Target, a DUF6968 domain-containing protein from Gammaproteobacteria: MKRAIVKARFDAISIEGEQLTVKIAIRAPEPDPKSAGGDWRCKVKLDGLGNKTFIYGVDALQALSLALKFVESELRAFTDAGWHFYLPGCPDHPVDMAACYFPQL

Starting binder, a nanobody numbered sequentially along its chain: QVQLQESGGGTVQPGGSLKLSCSAAPERISSLLTVGWFRQAPGQEREFVAGIWSTRDKTYYADSVKGRFTISRDNAMNAVYLQMNSVKAEDTAVYYCAASHFLIRPDEEEMYKYWGQGTQVTVSS

Modelled complex:
Amino acid sequence: MKRAIVKARFDAISIEGEQLTVKIAIRAPEPDPKSAGGDWRCKVKLDGLGNKTFIYGVDALQALSLALKFVESELRAFTDAGWHFYLPGCPDHPVDMAACYFPQL
Amino acid sequence: QVQLQESGGGTVQPGGSLKLSCSAAPERISSLLTVGWFRQAPGQEREFVAGIWSTRDKTYYADSVKGRFTISRDNAMNAVYLQMNSVKAEDTAVYYCAASHFLIRPDEEEMYKYWGQGTQVTVSS
Repeated sequence: MKRAIVKARFDAISIEGEQLTVKIAIRAPEPDPKSAGGDWRCKVKLDGLGNKTFIYGVDALQALSLALKFVESELRAFTDAGWHFYLPGCPDHPVDMAACYFPQL
Repeated sequence: QVQLQESGGGTVQPGGSLKLSCSAAPERISSLLTVGWFRQAPGQEREFVAGIWSTRDKTYYADSVKGRFTISRDNAMNAVYLQMNSVKAEDTAVYYCAASHFLIRPDEEEMYKYWGQGTQVTVSS
């Protein structure tokens, strides 16, 4: 049974008032079945942003780390396009995804 | 954000050699964790040729070029190279450099975010 190790849900509202539900899911890193050489992969789903993909690594740590950076990159692109994020069903509770989830250290 | 530029294309005789280069700006090539070469001959679908991951410079090749082509990375020169040896008529194509900030399966064309404009390689008998 393949389960996500991360699930998150947000509402996104564009500057024109368009609304989307954004669902984020990441599965645990796994060996790539098509790799003879021991590559790893991490499945990432970003519903609302239109992406289901695998992010790879030479080991489980790298695959997972890069999968998280991929999520950050996609959310930042959405914010750059004028979308704002909110807790589900709570348009009065904005979420700064970069500051809350991907702060620069 | 990133512009890729291929160079080194030209005409080469069968059995000869040619070296292609790909550079990036304003970000350096070292920030692009996957770099790949693709090629497209007239009337054909674009196909994977070779790829390199920045981690340990792991390399990947299409079966049609294994043993003849070598992909390499030189971060000091801000370049990824494709050394083409023992070229054949079927190697005639426009060669494209492509890249991603992430480690992706190198033959998955749709996963590459950045693409160069291409450089022509012509193998003439």

The target site combines a strand segment (Asn51 to Gly57), a helical face (Gln62, Leu66, Lys69, Phe70, Ser73) and loop residues (Lys34 to Asp39, Val58). The binder's CDR3 lies against strand and helix, while CDR2 reaches Asp39 and Val58. All structures and outcomes here are computed, and none has been checked by experiment.

## Step 1

What do p.Phe102Tyr and p.Ile104Thr do together in CDR3? Predicted binding is greatly reduced. Binder Phe102 rests on the target's Lys69, Phe70 and Ser73, and Ile104 grazes target Tyr56, but the variant cannot be placed reliably. Both substitutions add a hydroxyl, which may be costly to bury, though neither can be blamed alone.

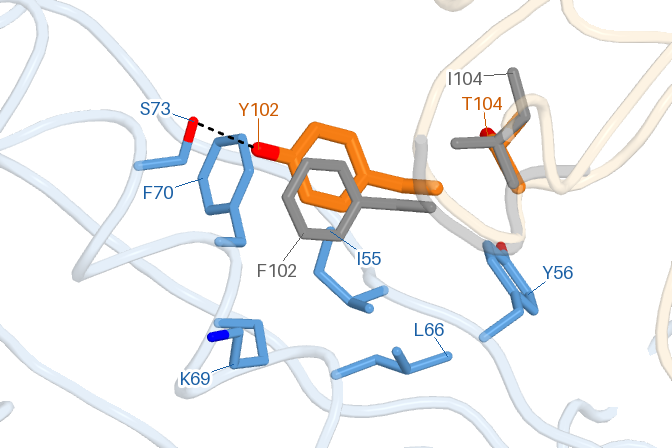
p.Phe102Tyr and p.Ile104Thr, old side chains gray and new ones orange, with target residues including Tyr56 and Phe70 in blue. These views use one predicted model apiece and draw its polar contacts as dashes; a bond that most other predictions lack is treated as absent in the text.

## Step 2

How does p.Phe102Leu fare? It is predicted to be tolerated, with little change. Leucine gives up the target's Lys69 and Ser73 but keeps Phe70 and reaches Leu66, suggesting that a compact hydrophobic group can replace the ring. With no gain, Phe102 stays.

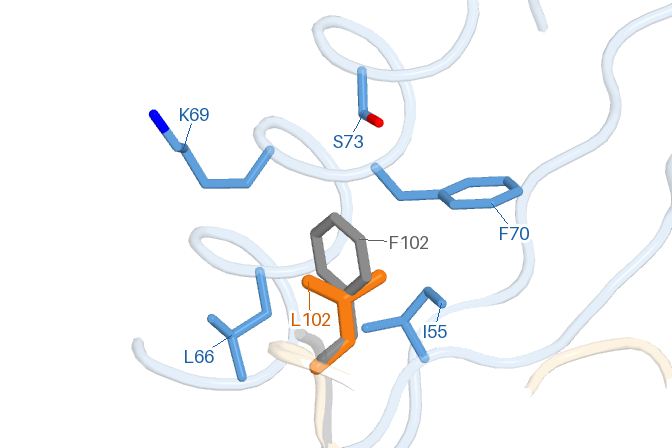
p.Phe102Leu beside target Leu66, Lys69, Phe70 and Ser73.

## Step 3

And p.Phe102Met? The modelled interaction gets weaker. Phenylalanine's contacts with the target helix give way to an uncertain placement. Methionine is hydrophobic too, but its flexible, unbranched chain may fill this spot less firmly than phenylalanine or leucine.

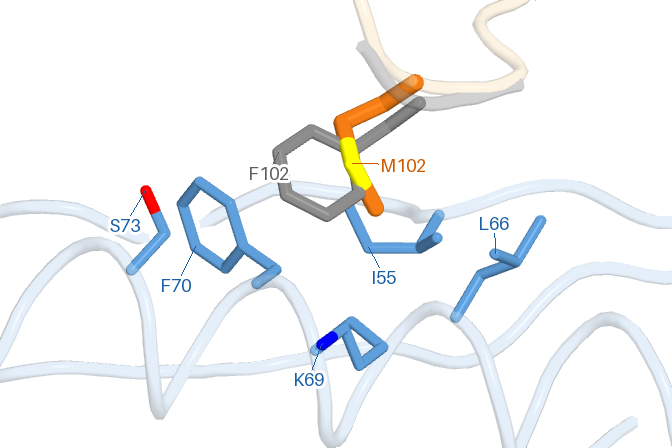
p.Phe102Met with target Leu66, Lys69 and Phe70.

## Step 4

What follows from p.Trp53Thr in CDR2? It is predicted to be severely damaging. Binder Trp53 lies against the target's Asp39, Tyr56 and Val58, whereas the threonine variant has no dependable binding mode. Threonine is probably too short to reach these residues.

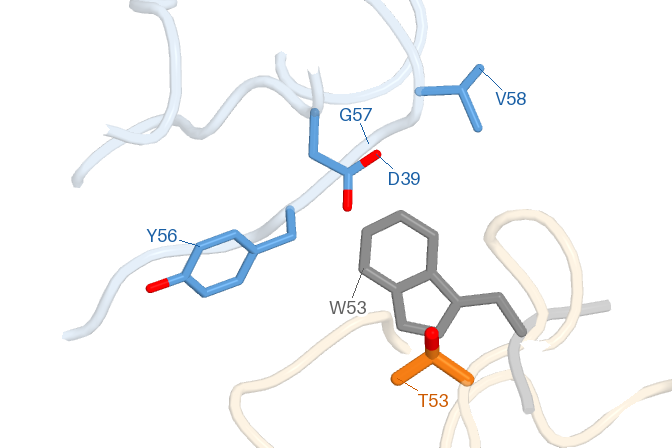
p.Trp53Thr near target Asp39, Tyr56 and Val58.

## Step 5

What about p.Trp53His? It is predicted to impair binding, though less than threonine. The model is again too uncertain to show what replaces tryptophan's contacts. Histidine keeps a ring, but is smaller and mostly uncharged, so it may offer neither enough reach nor much attraction to target Asp39.

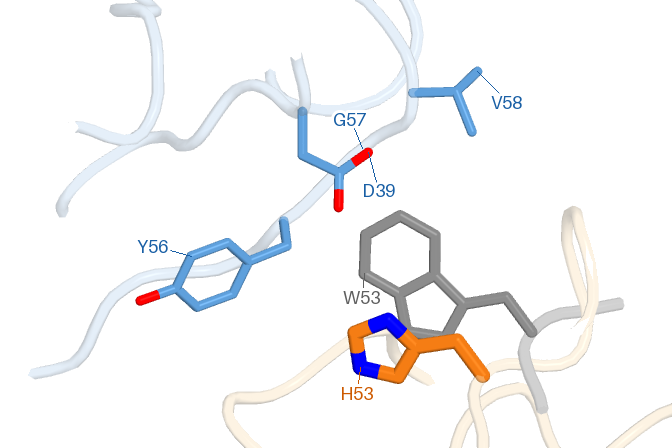
p.Trp53His with target Asp39, Tyr56 and Val58.

## Step 6

How do p.Lys58Arg and p.Leu103Asp fare as a pair? They are far inferior by the score, and the binder's position becomes unclear. Binder Lys58 originally forms a salt bridge with target Asp39. Leu103 makes a backbone-to-backbone hydrogen bond with target Tyr56 and nestles against Tyr56, Gln62 and Leu66. Burying aspartate there is the likelier problem, since arginine preserves lysine's charge, but the effects are not separated.

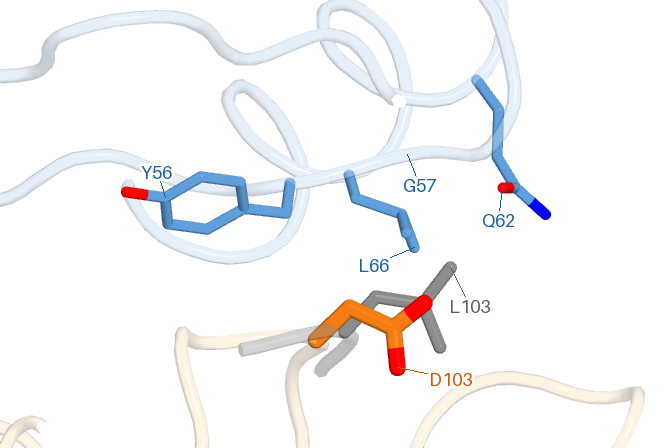
p.Leu103Asp among target Tyr56, Gln62 and Leu66.

## Step 7

What happens with p.Arg105Pro and p.Met111Glu? The modelled interaction gets much weaker. Binder Arg105 pairs with target Asp32 and hydrogen-bonds to Tyr56, while Met111 leans on target Thr53. The variant yields no trustworthy complex. Proline might distort CDR3, or glutamate might put charge where a nonpolar group fits better.

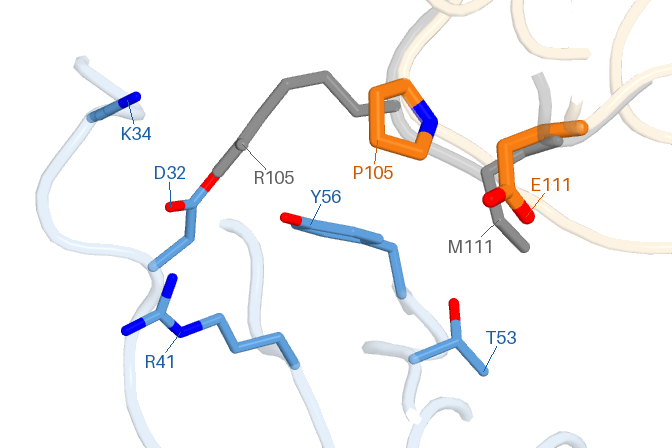
p.Arg105Pro and p.Met111Glu with target Asp32, Lys34, Thr53 and Tyr56.

## Step 8

What is the effect of p.Arg105Asp? Predicted binding is improved. Arginine has a salt bridge to target Asp32, but also sits near the target's positive Lys34 and Arg41. Aspartate loses that bridge and the packing against Lys34, while still touching and hydrogen-bonding to target Tyr56. Relief of repulsion plausibly outweighs the losses. Asp105 is carried forward in the best design so far.

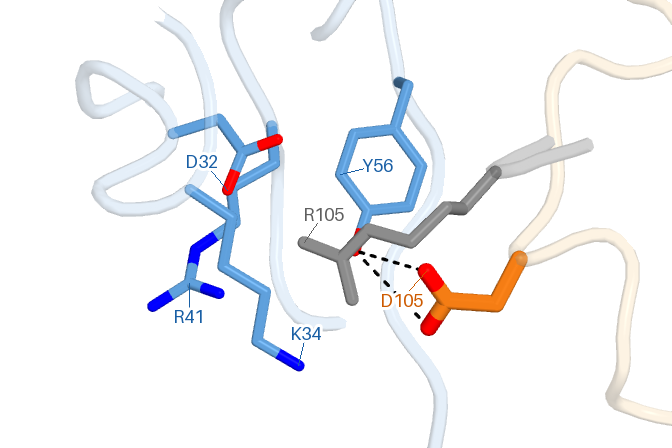
p.Arg105Asp amid target Asp32, Lys34, Arg41 and Tyr56.

## Step 9

With Asp105 in place, how does p.Phe102Gly do? Predicted binding falls sharply. Binder Phe102 now covers the target's Leu66, Lys69, Phe70 and Ser73, and with glycine no convincing arrangement emerges. Removing the side chain probably leaves this patch bare and loosens the loop.

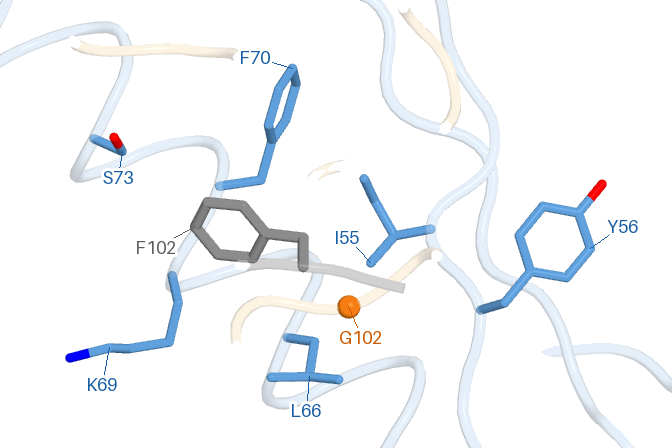
p.Phe102Gly opposite target Leu66, Lys69, Phe70 and Ser73.

## Step 10

What comes of combining p.Phe102Met with p.Met111Leu? The pair is predicted to be highly damaging. Beforehand, binder Phe102 and Met111 both touch target Phe70, and Met111 also meets target Thr53. Afterwards the binder cannot be positioned with confidence. Methionine at 102 is already unfavorable in step 3, so leucine's share is unknown.

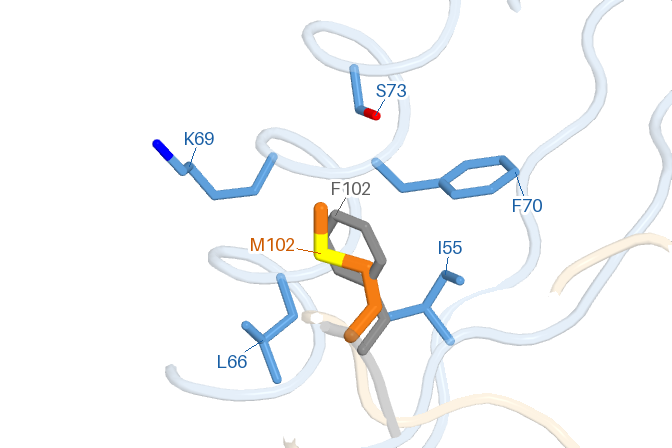
p.Phe102Met facing target Leu66, Lys69 and Phe70.

## Step 11

How do p.Ile104Val and p.Asp105Tyr compare with the best design so far? They are much inferior by the score. Like isoleucine, valine only skims the target strand, though it no longer reaches Phe54. Tyrosine lies against the target's Lys34 and Tyr56 but lacks aspartate's hydrogen bond to Tyr56. Losing that bond and the negative charge may explain the drop, although valine could contribute.

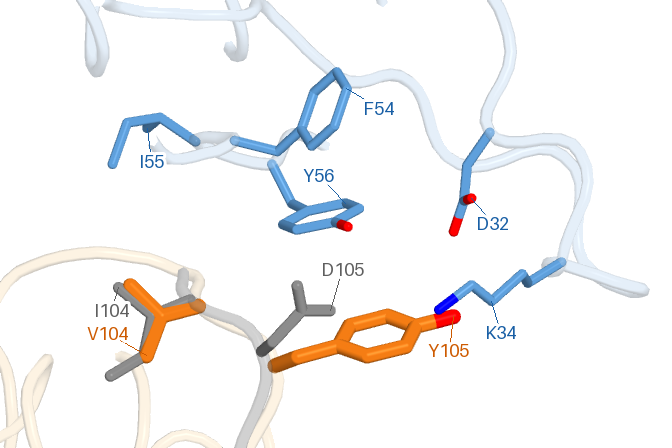
p.Asp105Tyr and p.Ile104Val with target Lys34, Phe54, Ile55 and Tyr56.

## Step 12

What do p.Leu103Ile and p.Met111Ile bring? The modelled interaction gets stronger. Binder Ile103 keeps the backbone bond to target Tyr56 and the packing against Tyr56 and Leu66. Ile111, like methionine, meets the target's Thr53 and Phe70. These unchanged partners do not explain the gain, though stiffer, β-branched side chains might steady the loop. Both substitutions are carried forward.

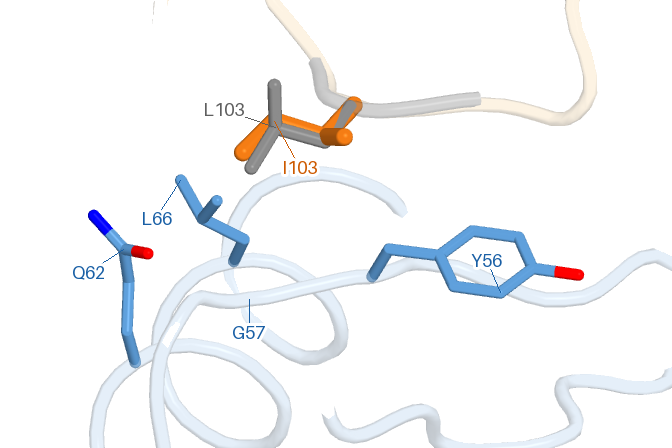
p.Leu103Ile next to target Tyr56, Gln62 and Leu66.

## Step 13

What does p.Phe102Trp do on this background? It is predicted to impair binding severely. Tryptophan touches the same target helix residues as phenylalanine, but binder Leu33 loses target Leu66 and binder Ile111 loses target Phe70. The larger ring appears to crowd its neighbors off the target.

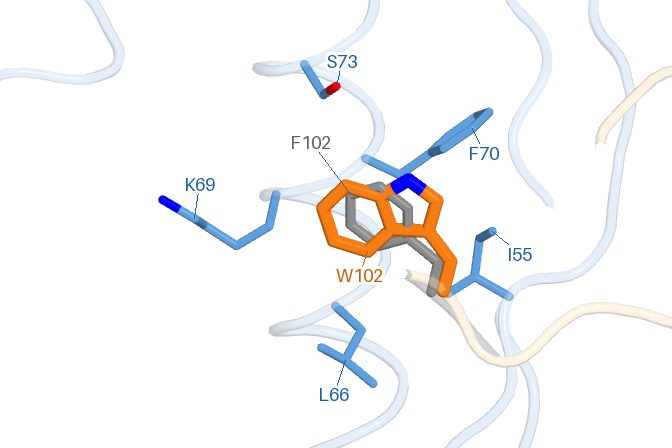
p.Phe102Trp against target Leu66, Lys69, Phe70 and Ser73.

## Step 14

What happens on reverting with p.Ile103Leu? Predicted binding is essentially unchanged. Either residue makes the backbone bond to target Tyr56 and fits against Tyr56 and Leu66. This points to Ile111 as the main source of the gain in step 12. The best design so far keeps Ile103.

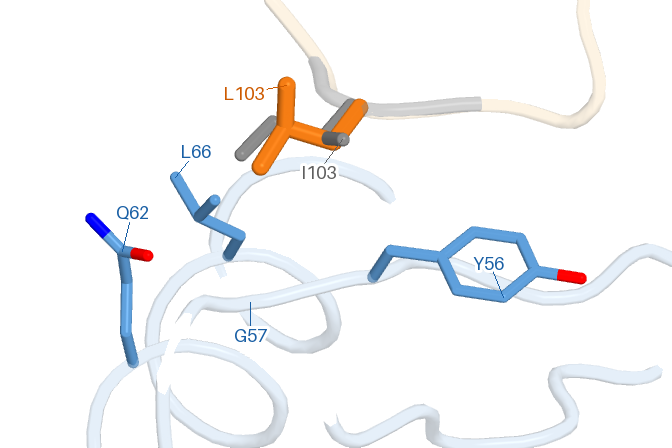
p.Ile103Leu beside target Tyr56 and Leu66.

## Step 15

How does p.Trp53Arg fare? It is predicted to be advantageous. Tryptophan's packing on the target's Asp39 and Tyr56 is exchanged for a salt bridge to Asp39, and the surrounding CDR2 contacts shift. Binder Thr55 leaves target Val58 to touch and hydrogen-bond to Asp39. Binder Arg56 gains target Gly37, while both it and binder Lys58 lose their bridges to Asp39. Arginine's length and charge may supply what threonine and histidine lack, though the rearrangement could also matter. Arg53 joins the best design so far.

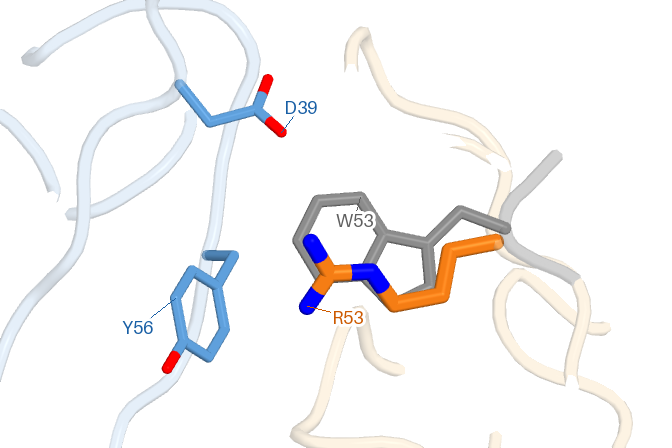
p.Trp53Arg with target Asp39 and Tyr56.

## Step 16

What results from p.Phe102Asn with p.Lys113Arg? Predicted binding is greatly reduced. Of phenylalanine's partners on the target helix, asparagine keeps only Phe70. Binder Lys113 just brushes target Ser73, whereas arginine hydrogen-bonds to it and forms a salt bridge with target Glu74. Elsewhere, binder Arg56 loses packing against the target's Gly38 and Asp39. The new polar bonds seemingly cannot offset the lost packing, though neither substitution is tested alone.

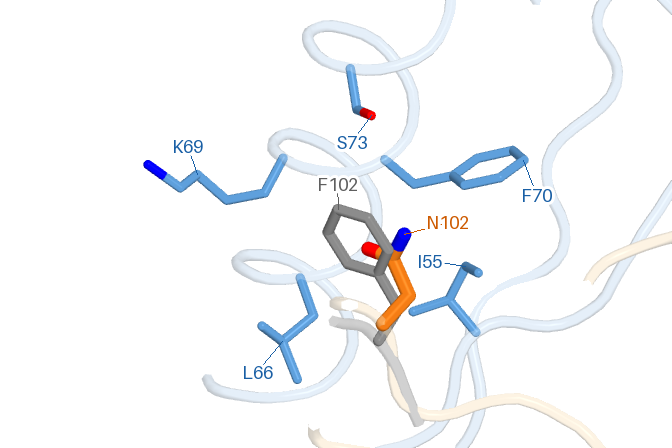
p.Phe102Asn near target Leu66, Lys69, Phe70 and Ser73.

## The resulting design

The best design overall comes from step 15 and carries p.Trp53Arg, p.Leu103Ile, p.Arg105Asp and p.Met111Ile. It is far superior to the start by the score, and its interface is predicted with confidence.

Final sequence: QVQLQESGGGTVQPGGSLKLSCSAAPERISSLLTVGWFRQAPGQEREFVAGIRSTRDKTYYADSVKGRFTISRDNAMNAVYLQMNSVKAEDTAVYYCAASHFIIDPDEEEIYKYWGQGTQVTVSS

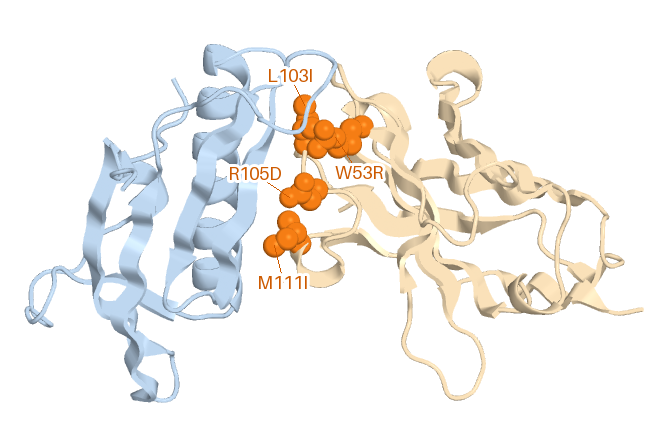
The final complex, with the target pale blue, the binder pale orange and side chains that differ from the start as orange spheres.

On the target's helix and strand, the predictions favor well-fitted hydrophobic side chains. Binder position 102 suits phenylalanine against Leu66, Lys69, Phe70 and Ser73, with leucine comparable in the starting design. Position 103 takes isoleucine or leucine, its backbone bonded to target Tyr56. Position 111 favors isoleucine, which ends up against the target's Asn51, Thr53 and Phe70. Binder Leu33 adds cover on target Leu66.

Toward the target's loop, the predictions favor matched charges: arginine at binder position 53 for target Asp39, and aspartate at 105, bonded to target Tyr56 where arginine meets repulsion from Lys34 and Arg41. In the final model, binder Thr55, Arg56 and Asp57 also hydrogen-bond to the target's Ser35 to Asp39 stretch, and binder Glu108 to target Thr53, although none of these positions is varied.

The predictions argue against glycine, methionine or tryptophan at binder position 102, and threonine or histidine at 53. Polar residues at 102, acidic ones at 103 or 111, and proline or tyrosine at 105 also look unfavorable, but that evidence comes only from paired substitutions.